# Editing a minibinder against a bacterial VOC family protein

The target is a bacterial VOC family protein: MTQLSAYLHFNGNCREAMIFYKECLGGELQLQVIGETPMADQMPSEMRDNILHSSLVKEGFSLLASDLMGEVRPIKGNTISLCLDCGSEKEINTYFANLSAGGEIEHPLKEEFWGAIYGEVTDRFGVKWLFNFDKNQQA

The starting design is a 90-residue minibinder: SKKKFKELKKRVKKRRFIFSMANLIALMKYYNLGDELYKSAVKQTKFIIKEMNKTPPENVDYDKILKKLKKKYGKSNKLIIKHFEQMINQ

Folding the sequences together gives this model.
Amino acid sequence: MTQLSAYLHFNGNCREAMIFYKECLGGELQLQVIGETPMADQMPSEMRDNILHSSLVKEGFSLLASDLMGEVRPIKGNTISLCLDCGSEKEINTYFANLSAGGEIEHPLKEEFWGAIYGEVTDRFGVKWLFNFDKNQQA
Amino acid sequence: SKKKFKELKKRVKKRRFIFSMANLIALMKYYNLGDELYKSAVKQTKFIIKEMNKTPPENVDYDKILKKLKKKYGKSNKLIIKHFEQMINQ
């Protein structure tokens, strides 16, 4: 069975980003830090705090991430957003408020004429998010 | 559901092991830590992945794989062995 996951790349701030996402969305966070690996002393000292691999897992999604190697910098784009189809009005309001902290609200969270609550955020790490809750969906 | 979430965590665990080892090997290549160390790490990683693929993700016996890994590569460079053992204990 094929599974799709988002894999995010950062340039030294993966730990901060993934902790932020855990605070925003909840879930189980695992971080593998280069400085805590058996290879730590063979790496440049500035790499010790970088994330080798990480995951945030919650019912309904998994989010993967790591820090890019060396001098590689992420290229920001505008063609992908991560969409949260929320299960309740409370959930969409909470996630929207949390992820918008320190970022930009691209579209305010509001009810659209087709009955869904919808919003858009670029978070403080430059990751784009869409939020949707269909008020007519059954619990 | 609770059952589906437990199965997801098992698939994520296996994926974590694979990506972590692959990223470590990529770092070894990028920082040029030596051809023999790199070749040994690749061989050991291939062995681990082959063993993990013998069962569905939820049935992977990581301790048994570690024992086989130590038996086959215990006289070789131990970097992958130590990293794999550390991941089991997380």

All structures and binding effects here come from computation, not experiment.

## Along the first helix

The first variant is L27->I/Y31->L. The binder's L27 lies against the target's I34, M39, M43 and M69, and its Y31 against M43 and P44. Predicted affinity holds steady, so the starting design remains the working design. Both replacements keep those contacts and I27 adds M47, suggesting that this greasy patch accepts more than one hydrophobic shape.

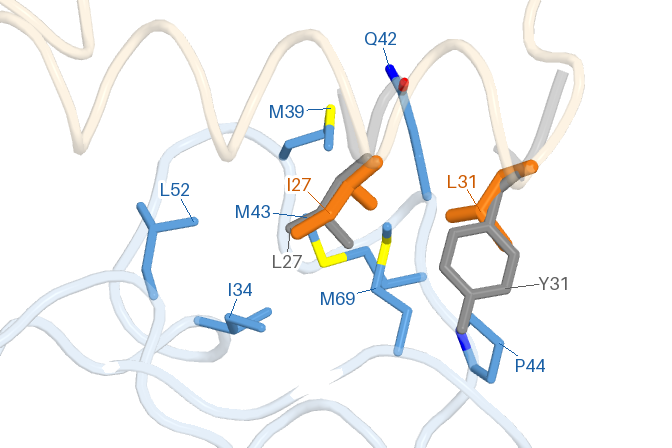
L27->I/Y31->L near the target's I34, M39, M43 and P44, with old side chains gray, new ones orange and target residues blue. Throughout, dashed lines are the polar contacts of just the one model drawn; the text counts only contacts that most of the models share.

Next comes R16->L/L33->H/Q86->H. R16 rests on the target's Q30, Q32 and H53, L33 touches M39 and Q42, and Q86 hydrogen-bonds to the backbone of E36. Predicted affinity decreases. No reliable bound structure emerges, and any of the edits could be responsible.

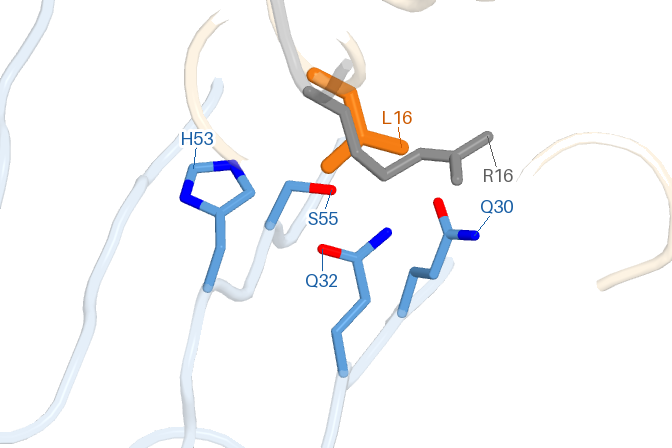
R16->L beside the target's Q30, Q32 and H53.

R16->M changes only that arginine. Predicted affinity decreases here too, again without a convincing pose. A hydrophobic side chain may be a poor partner for the target's polar glutamines and histidine.

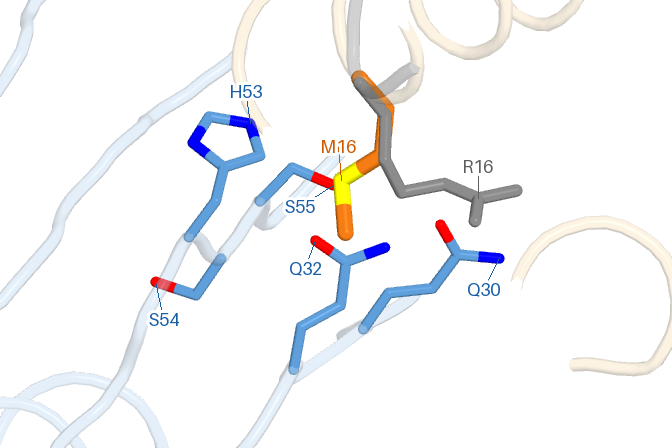
R16->M with the target's Q30, Q32 and H53.

L8->Q/R16->S pairs another replacement there with an edit to L8, which leans on the target's V57. Predicted affinity increases sharply, and this becomes the working design. Q8 keeps V57 and hydrogen-bonds to the backbone of K58 and F61, while S16 hydrogen-bonds to H53. A short polar residue plausibly fits where leucine and methionine did not, though either edit could supply the gain.

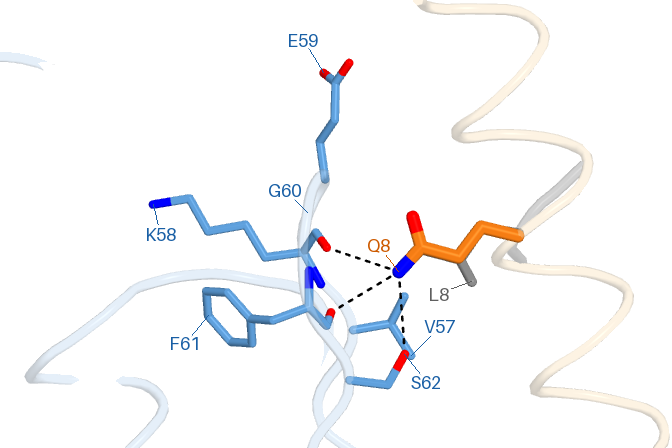
L8->Q by the target's V57, K58 and F61.

## The middle of the interface

S20->T adds a methyl group to a serine that hydrogen-bonds to the target's Q32. Predicted affinity barely moves, and serine stays. T20 trades the bond for contact with L52, while the binder's Q90 picks up Q32, which may even things out.

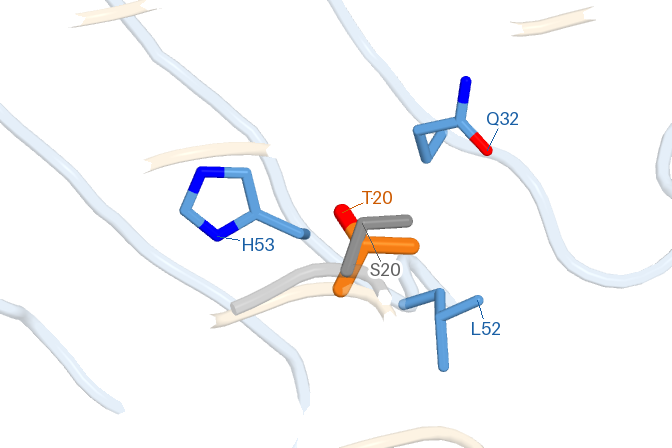
S20->T near the target's Q32 and L52.

L27->Q puts an amide in place of the leucine now touching the target's I34, M43 and M69. The result is a decrease in predicted affinity. Q27 sits among M39, M43 and M69 but loses I34, and burying a polar group among methionines is probably costly.

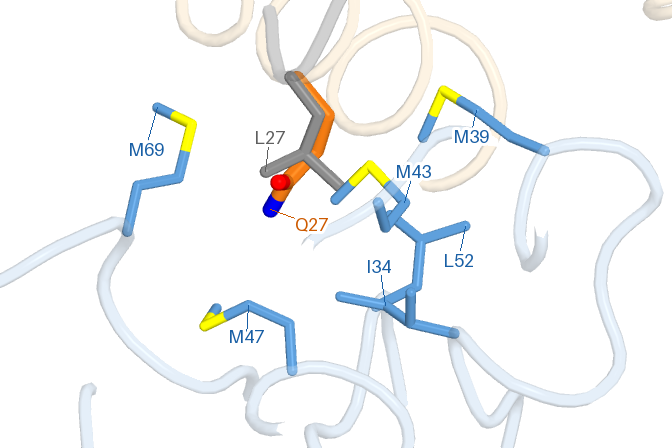
L27->Q amid the target's I34, M39, M43 and M69.

With S20->H, a ring replaces the hydroxyl that bonds to the target's Q32. Predicted affinity decreases. H20 still makes that bond and also touches L52, but the binder's S16 no longer packs against H53. Since threonine was tolerated, crowding is a likely cause.

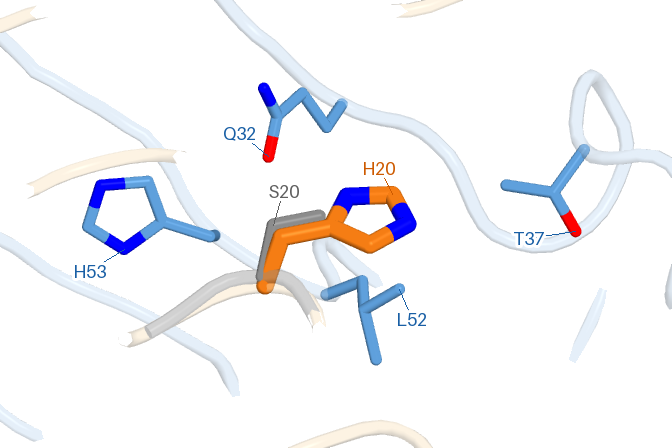
S20->H next to the target's Q32, L52 and H53.

S20->P/L27->E/K82->P edits the same serine and leucine, plus a helix 4 lysine that rests on the target's P38. Predicted affinity decreases steeply, and the complex cannot be modelled with confidence. Prolines disrupt helices and glutamate brings charge to a greasy patch, so every edit is suspect.

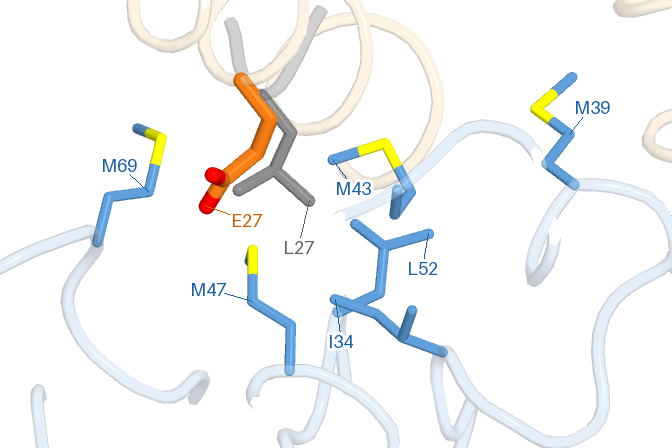
L27->E facing the target's I34, M39, M43 and M69.

## Around the target's V57–F61 turn

F5->K replaces a ring that lies across the target's V57, K58 and E59. Despite the acidic E59 nearby, predicted affinity decreases. K5 finds no lasting partner, and the binder loses its bonds from S1 to E59 and from Q8 to K58. The flat ring seems to hold this end of the helix down.

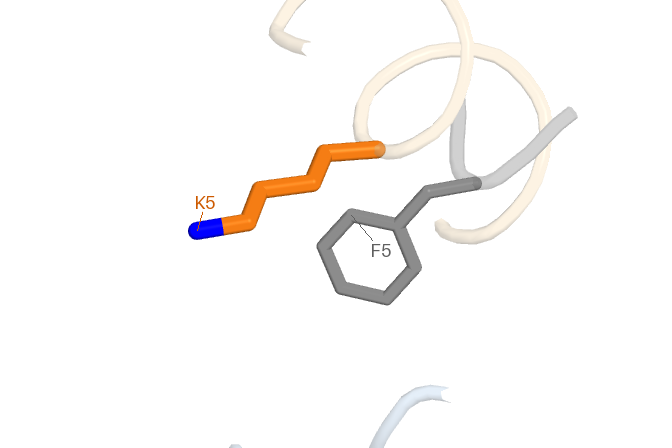
F5->K, with the old binder overlaid on the new pose and no target residue near enough to draw.

F5->Y/F19->H/A26->D changes that ring along with F19, which contacts the target's Y7, H53 and L64, and A26, which touches M69. Predicted affinity increases, making this the working design. Y5 keeps K58 and E59 and hydrogen-bonds to the backbone of V57, while Q8 gains a bond to the backbone of G60. H19 retains Y7 and H53, and D26 still meets M69. A ring that also hydrogen-bonds may secure the turn better, but the edits share the credit.

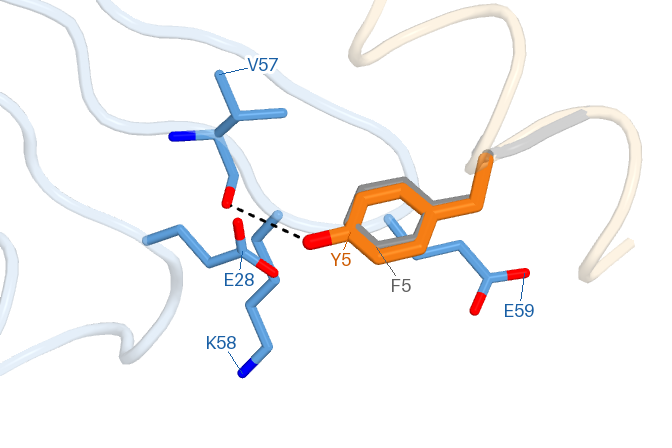
F5->Y against the target's V57, K58 and E59.

## Facing the target's P38–P44 stretch

L33->Y enlarges a binder loop residue that touches the target's M39. Predicted affinity decreases. Y33 keeps M39, adds Q42 and hydrogen-bonds to the backbone of Q42 and M43, so the contacts do not explain the loss.

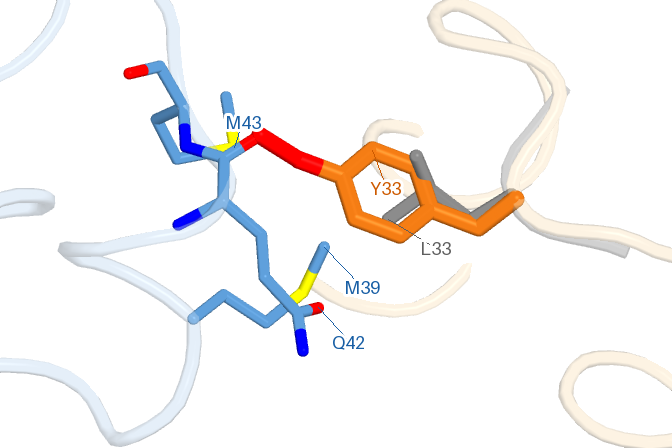
L33->Y with the target's M39, Q42 and M43.

In L37->Y/H83->F, the helix 2 leucine only grazes the target's Q42, and the helix 4 histidine sits on P38. Predicted affinity is essentially unchanged, and neither edit is kept. Y37 remains peripheral. F83 spreads onto T37 and L52, but the binder's S20 loses its bond to Q32, perhaps cancelling the benefit.

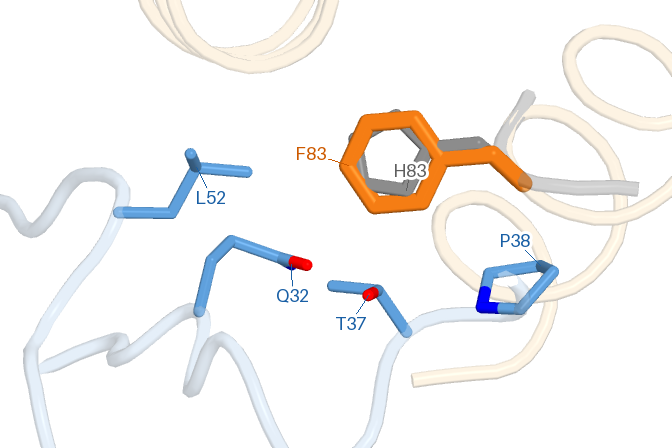
H83->F near the target's T37, P38 and L52.

L37->K gives the same leucine by the target's Q42 a charged replacement. Predicted affinity stays level, and leucine remains. K37 hardly reaches the target either, which probably explains why such different side chains are tolerated.

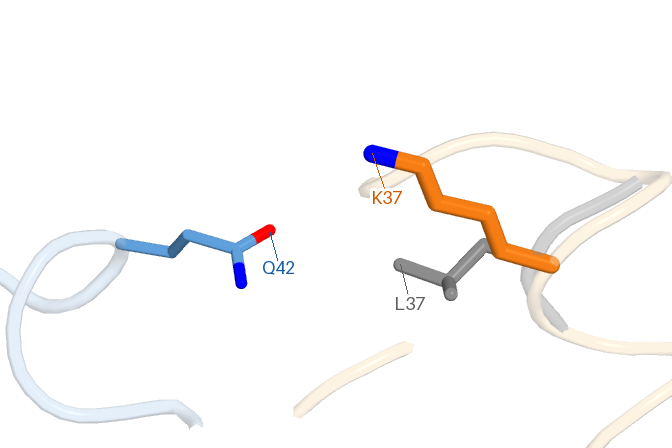
L37->K beside the target's Q42.

D26->M/L27->V alters neighbours: D26 touches the target's M69, and L27 spans I34, M39, M43 and M69. A large decrease in predicted affinity follows. M26 makes no stable contact, and V27 loses I34 and M39. Valine may be too short to fill the patch, although the methionine could also contribute.

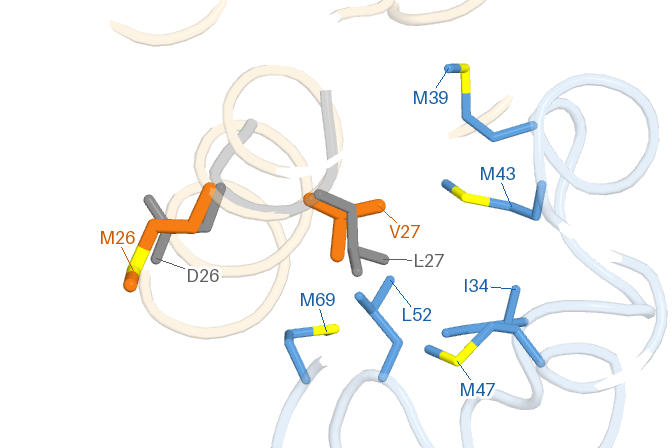
D26->M/L27->V by the target's I34, M39, M43 and M69.

Y31->V/L79->W shrinks the residue on the target's M43 and P44 and enlarges the one on P38 and M39. Predicted affinity shows no real change, so the working design stands. Both keep their partners and W79 adds Q42, while the binder's Q8 and D26 slip off V57 and M69. Positions 31 and 79 appear flexible about hydrophobic size.

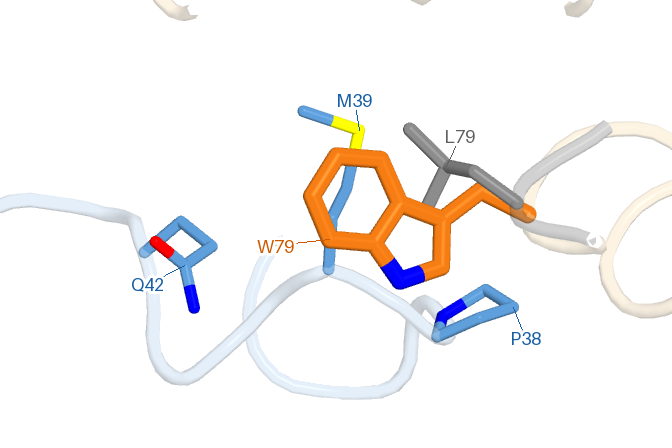
L79->W over the target's P38, M39 and Q42.

## Across helices 1 and 4

Q8->L/L24->F restores leucine where glutamine touches V57 and bonds to the target's K58, G60 and F61 backbone, and it enlarges L24, which contacts M39 and L52. Predicted affinity is about the same, and the variant is set aside. L8 packs against V57 and F61 without those bonds, and F24 keeps the same partners. Unless F24 compensates, Q8's bonds are dispensable, hinting that S16 drove the earlier gain.

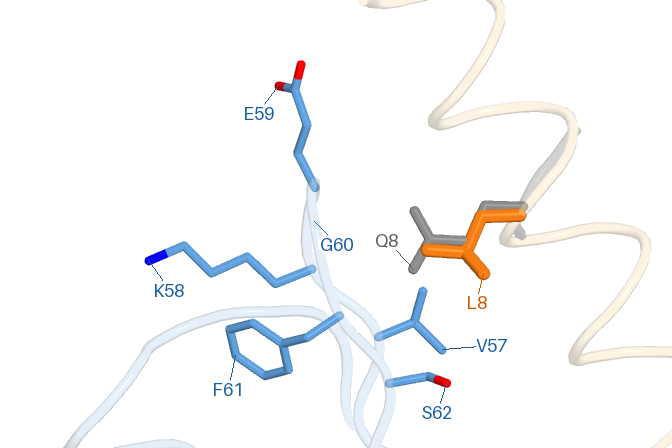
Q8->L at the target's V57–F61 turn.

K9->P/Q90->E replaces a lysine that forms a salt bridge with the target's E28 and a terminal glutamine that hydrogen-bonds to Q32 and the L31 backbone. Predicted affinity decreases markedly. P9 has no consistent contact, E90 only brushes Q30 and Q32, and the binder's S1 and Y5 lose their bonds to the turn. Proline may distort helix 1 as well as removing the salt bridge, but its effect cannot be separated from that of E90.

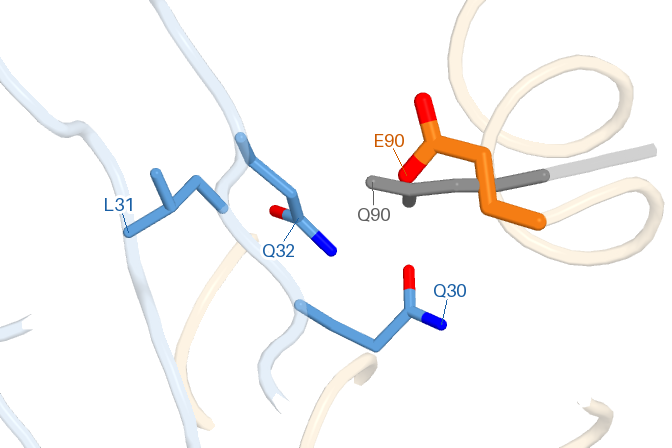
Q90->E near the target's Q30, L31 and Q32.

H83->F now changes the histidine on the target's P38 by itself. Predicted affinity neither increases nor decreases appreciably, and histidine stays. Again F83 gains T37 and L52 while the binder's S20 loses Q32, supporting the idea of an even trade.

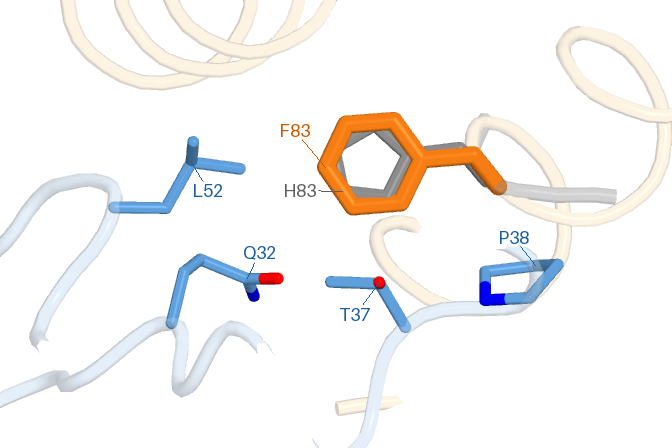
H83->F with the target's Q32, T37, P38 and L52.

R15->E reverses the charge of a helix 1 residue that hydrogen-bonds to the target's S5. Predicted affinity increases, and the edit joins the working design. E15 only skims S5 and L64, so direct contacts do not account for the gain. It may ease repulsion within a helix crowded with lysines and arginines.

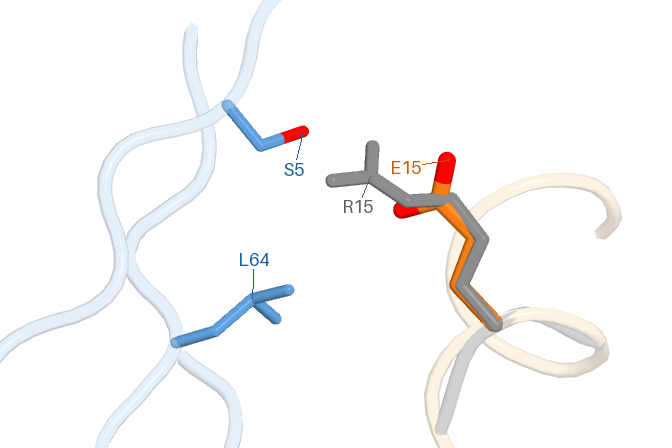
R15->E next to the target's S5 and L64.

## What this target asks of a binder

The best design carries F5->Y/L8->Q/R15->E/R16->S/F19->H/A26->D, and its predicted affinity is far higher than the starting design's: SKKKYKEQKKRVKKESFIHSMANLIDLMKYYNLGDELYKSAVKQTKFIIKEMNKTPPENVDYDKILKKLKKKYGKSNKLIIKHFEQMINQ

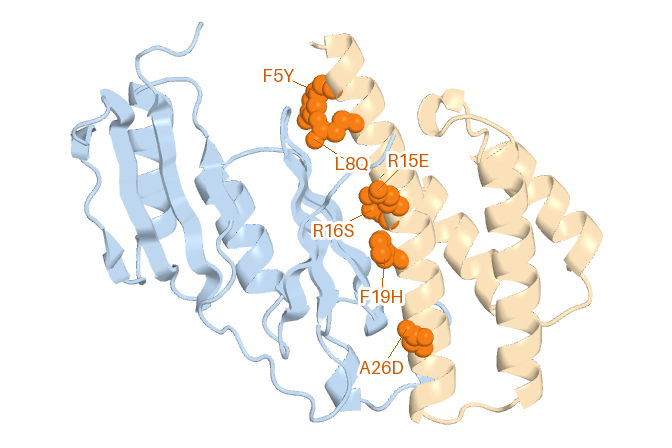
The final complex, with the target pale blue, the binder pale orange and side chains that differ from the start as orange spheres.

The predictions favor a long helix whose chemistry changes along its length. At one end, they favor an aromatic residue at binder position 5 against the target's V57–E59, with glutamine or leucine at 8. K9 pairs with the target's E28, and position 15 does better as glutamate than as arginine.

In the middle, the predictions favor small polar residues: serine at 16 by the target's H53, and serine or threonine at 20 near Q32. The binder's H19 and N23 engage the target's Y7, though N23 was never varied.

At the other end, the target's I34, M39, M43 and M69 appear to want leucine or isoleucine at binder position 27. Hydrophobic residues at 24, 31 and 79 have more freedom in size. Helix 4 covers the target's P38, where larger side chains bring no predicted gain, and position 37 seems to matter little.

The models argue against lysine at 5, long hydrophobic residues at 16, histidine at 20, glutamine at 27 and tyrosine at 33. Helical prolines and glutamate or valine at 27 also look risky, though they appear only alongside other edits.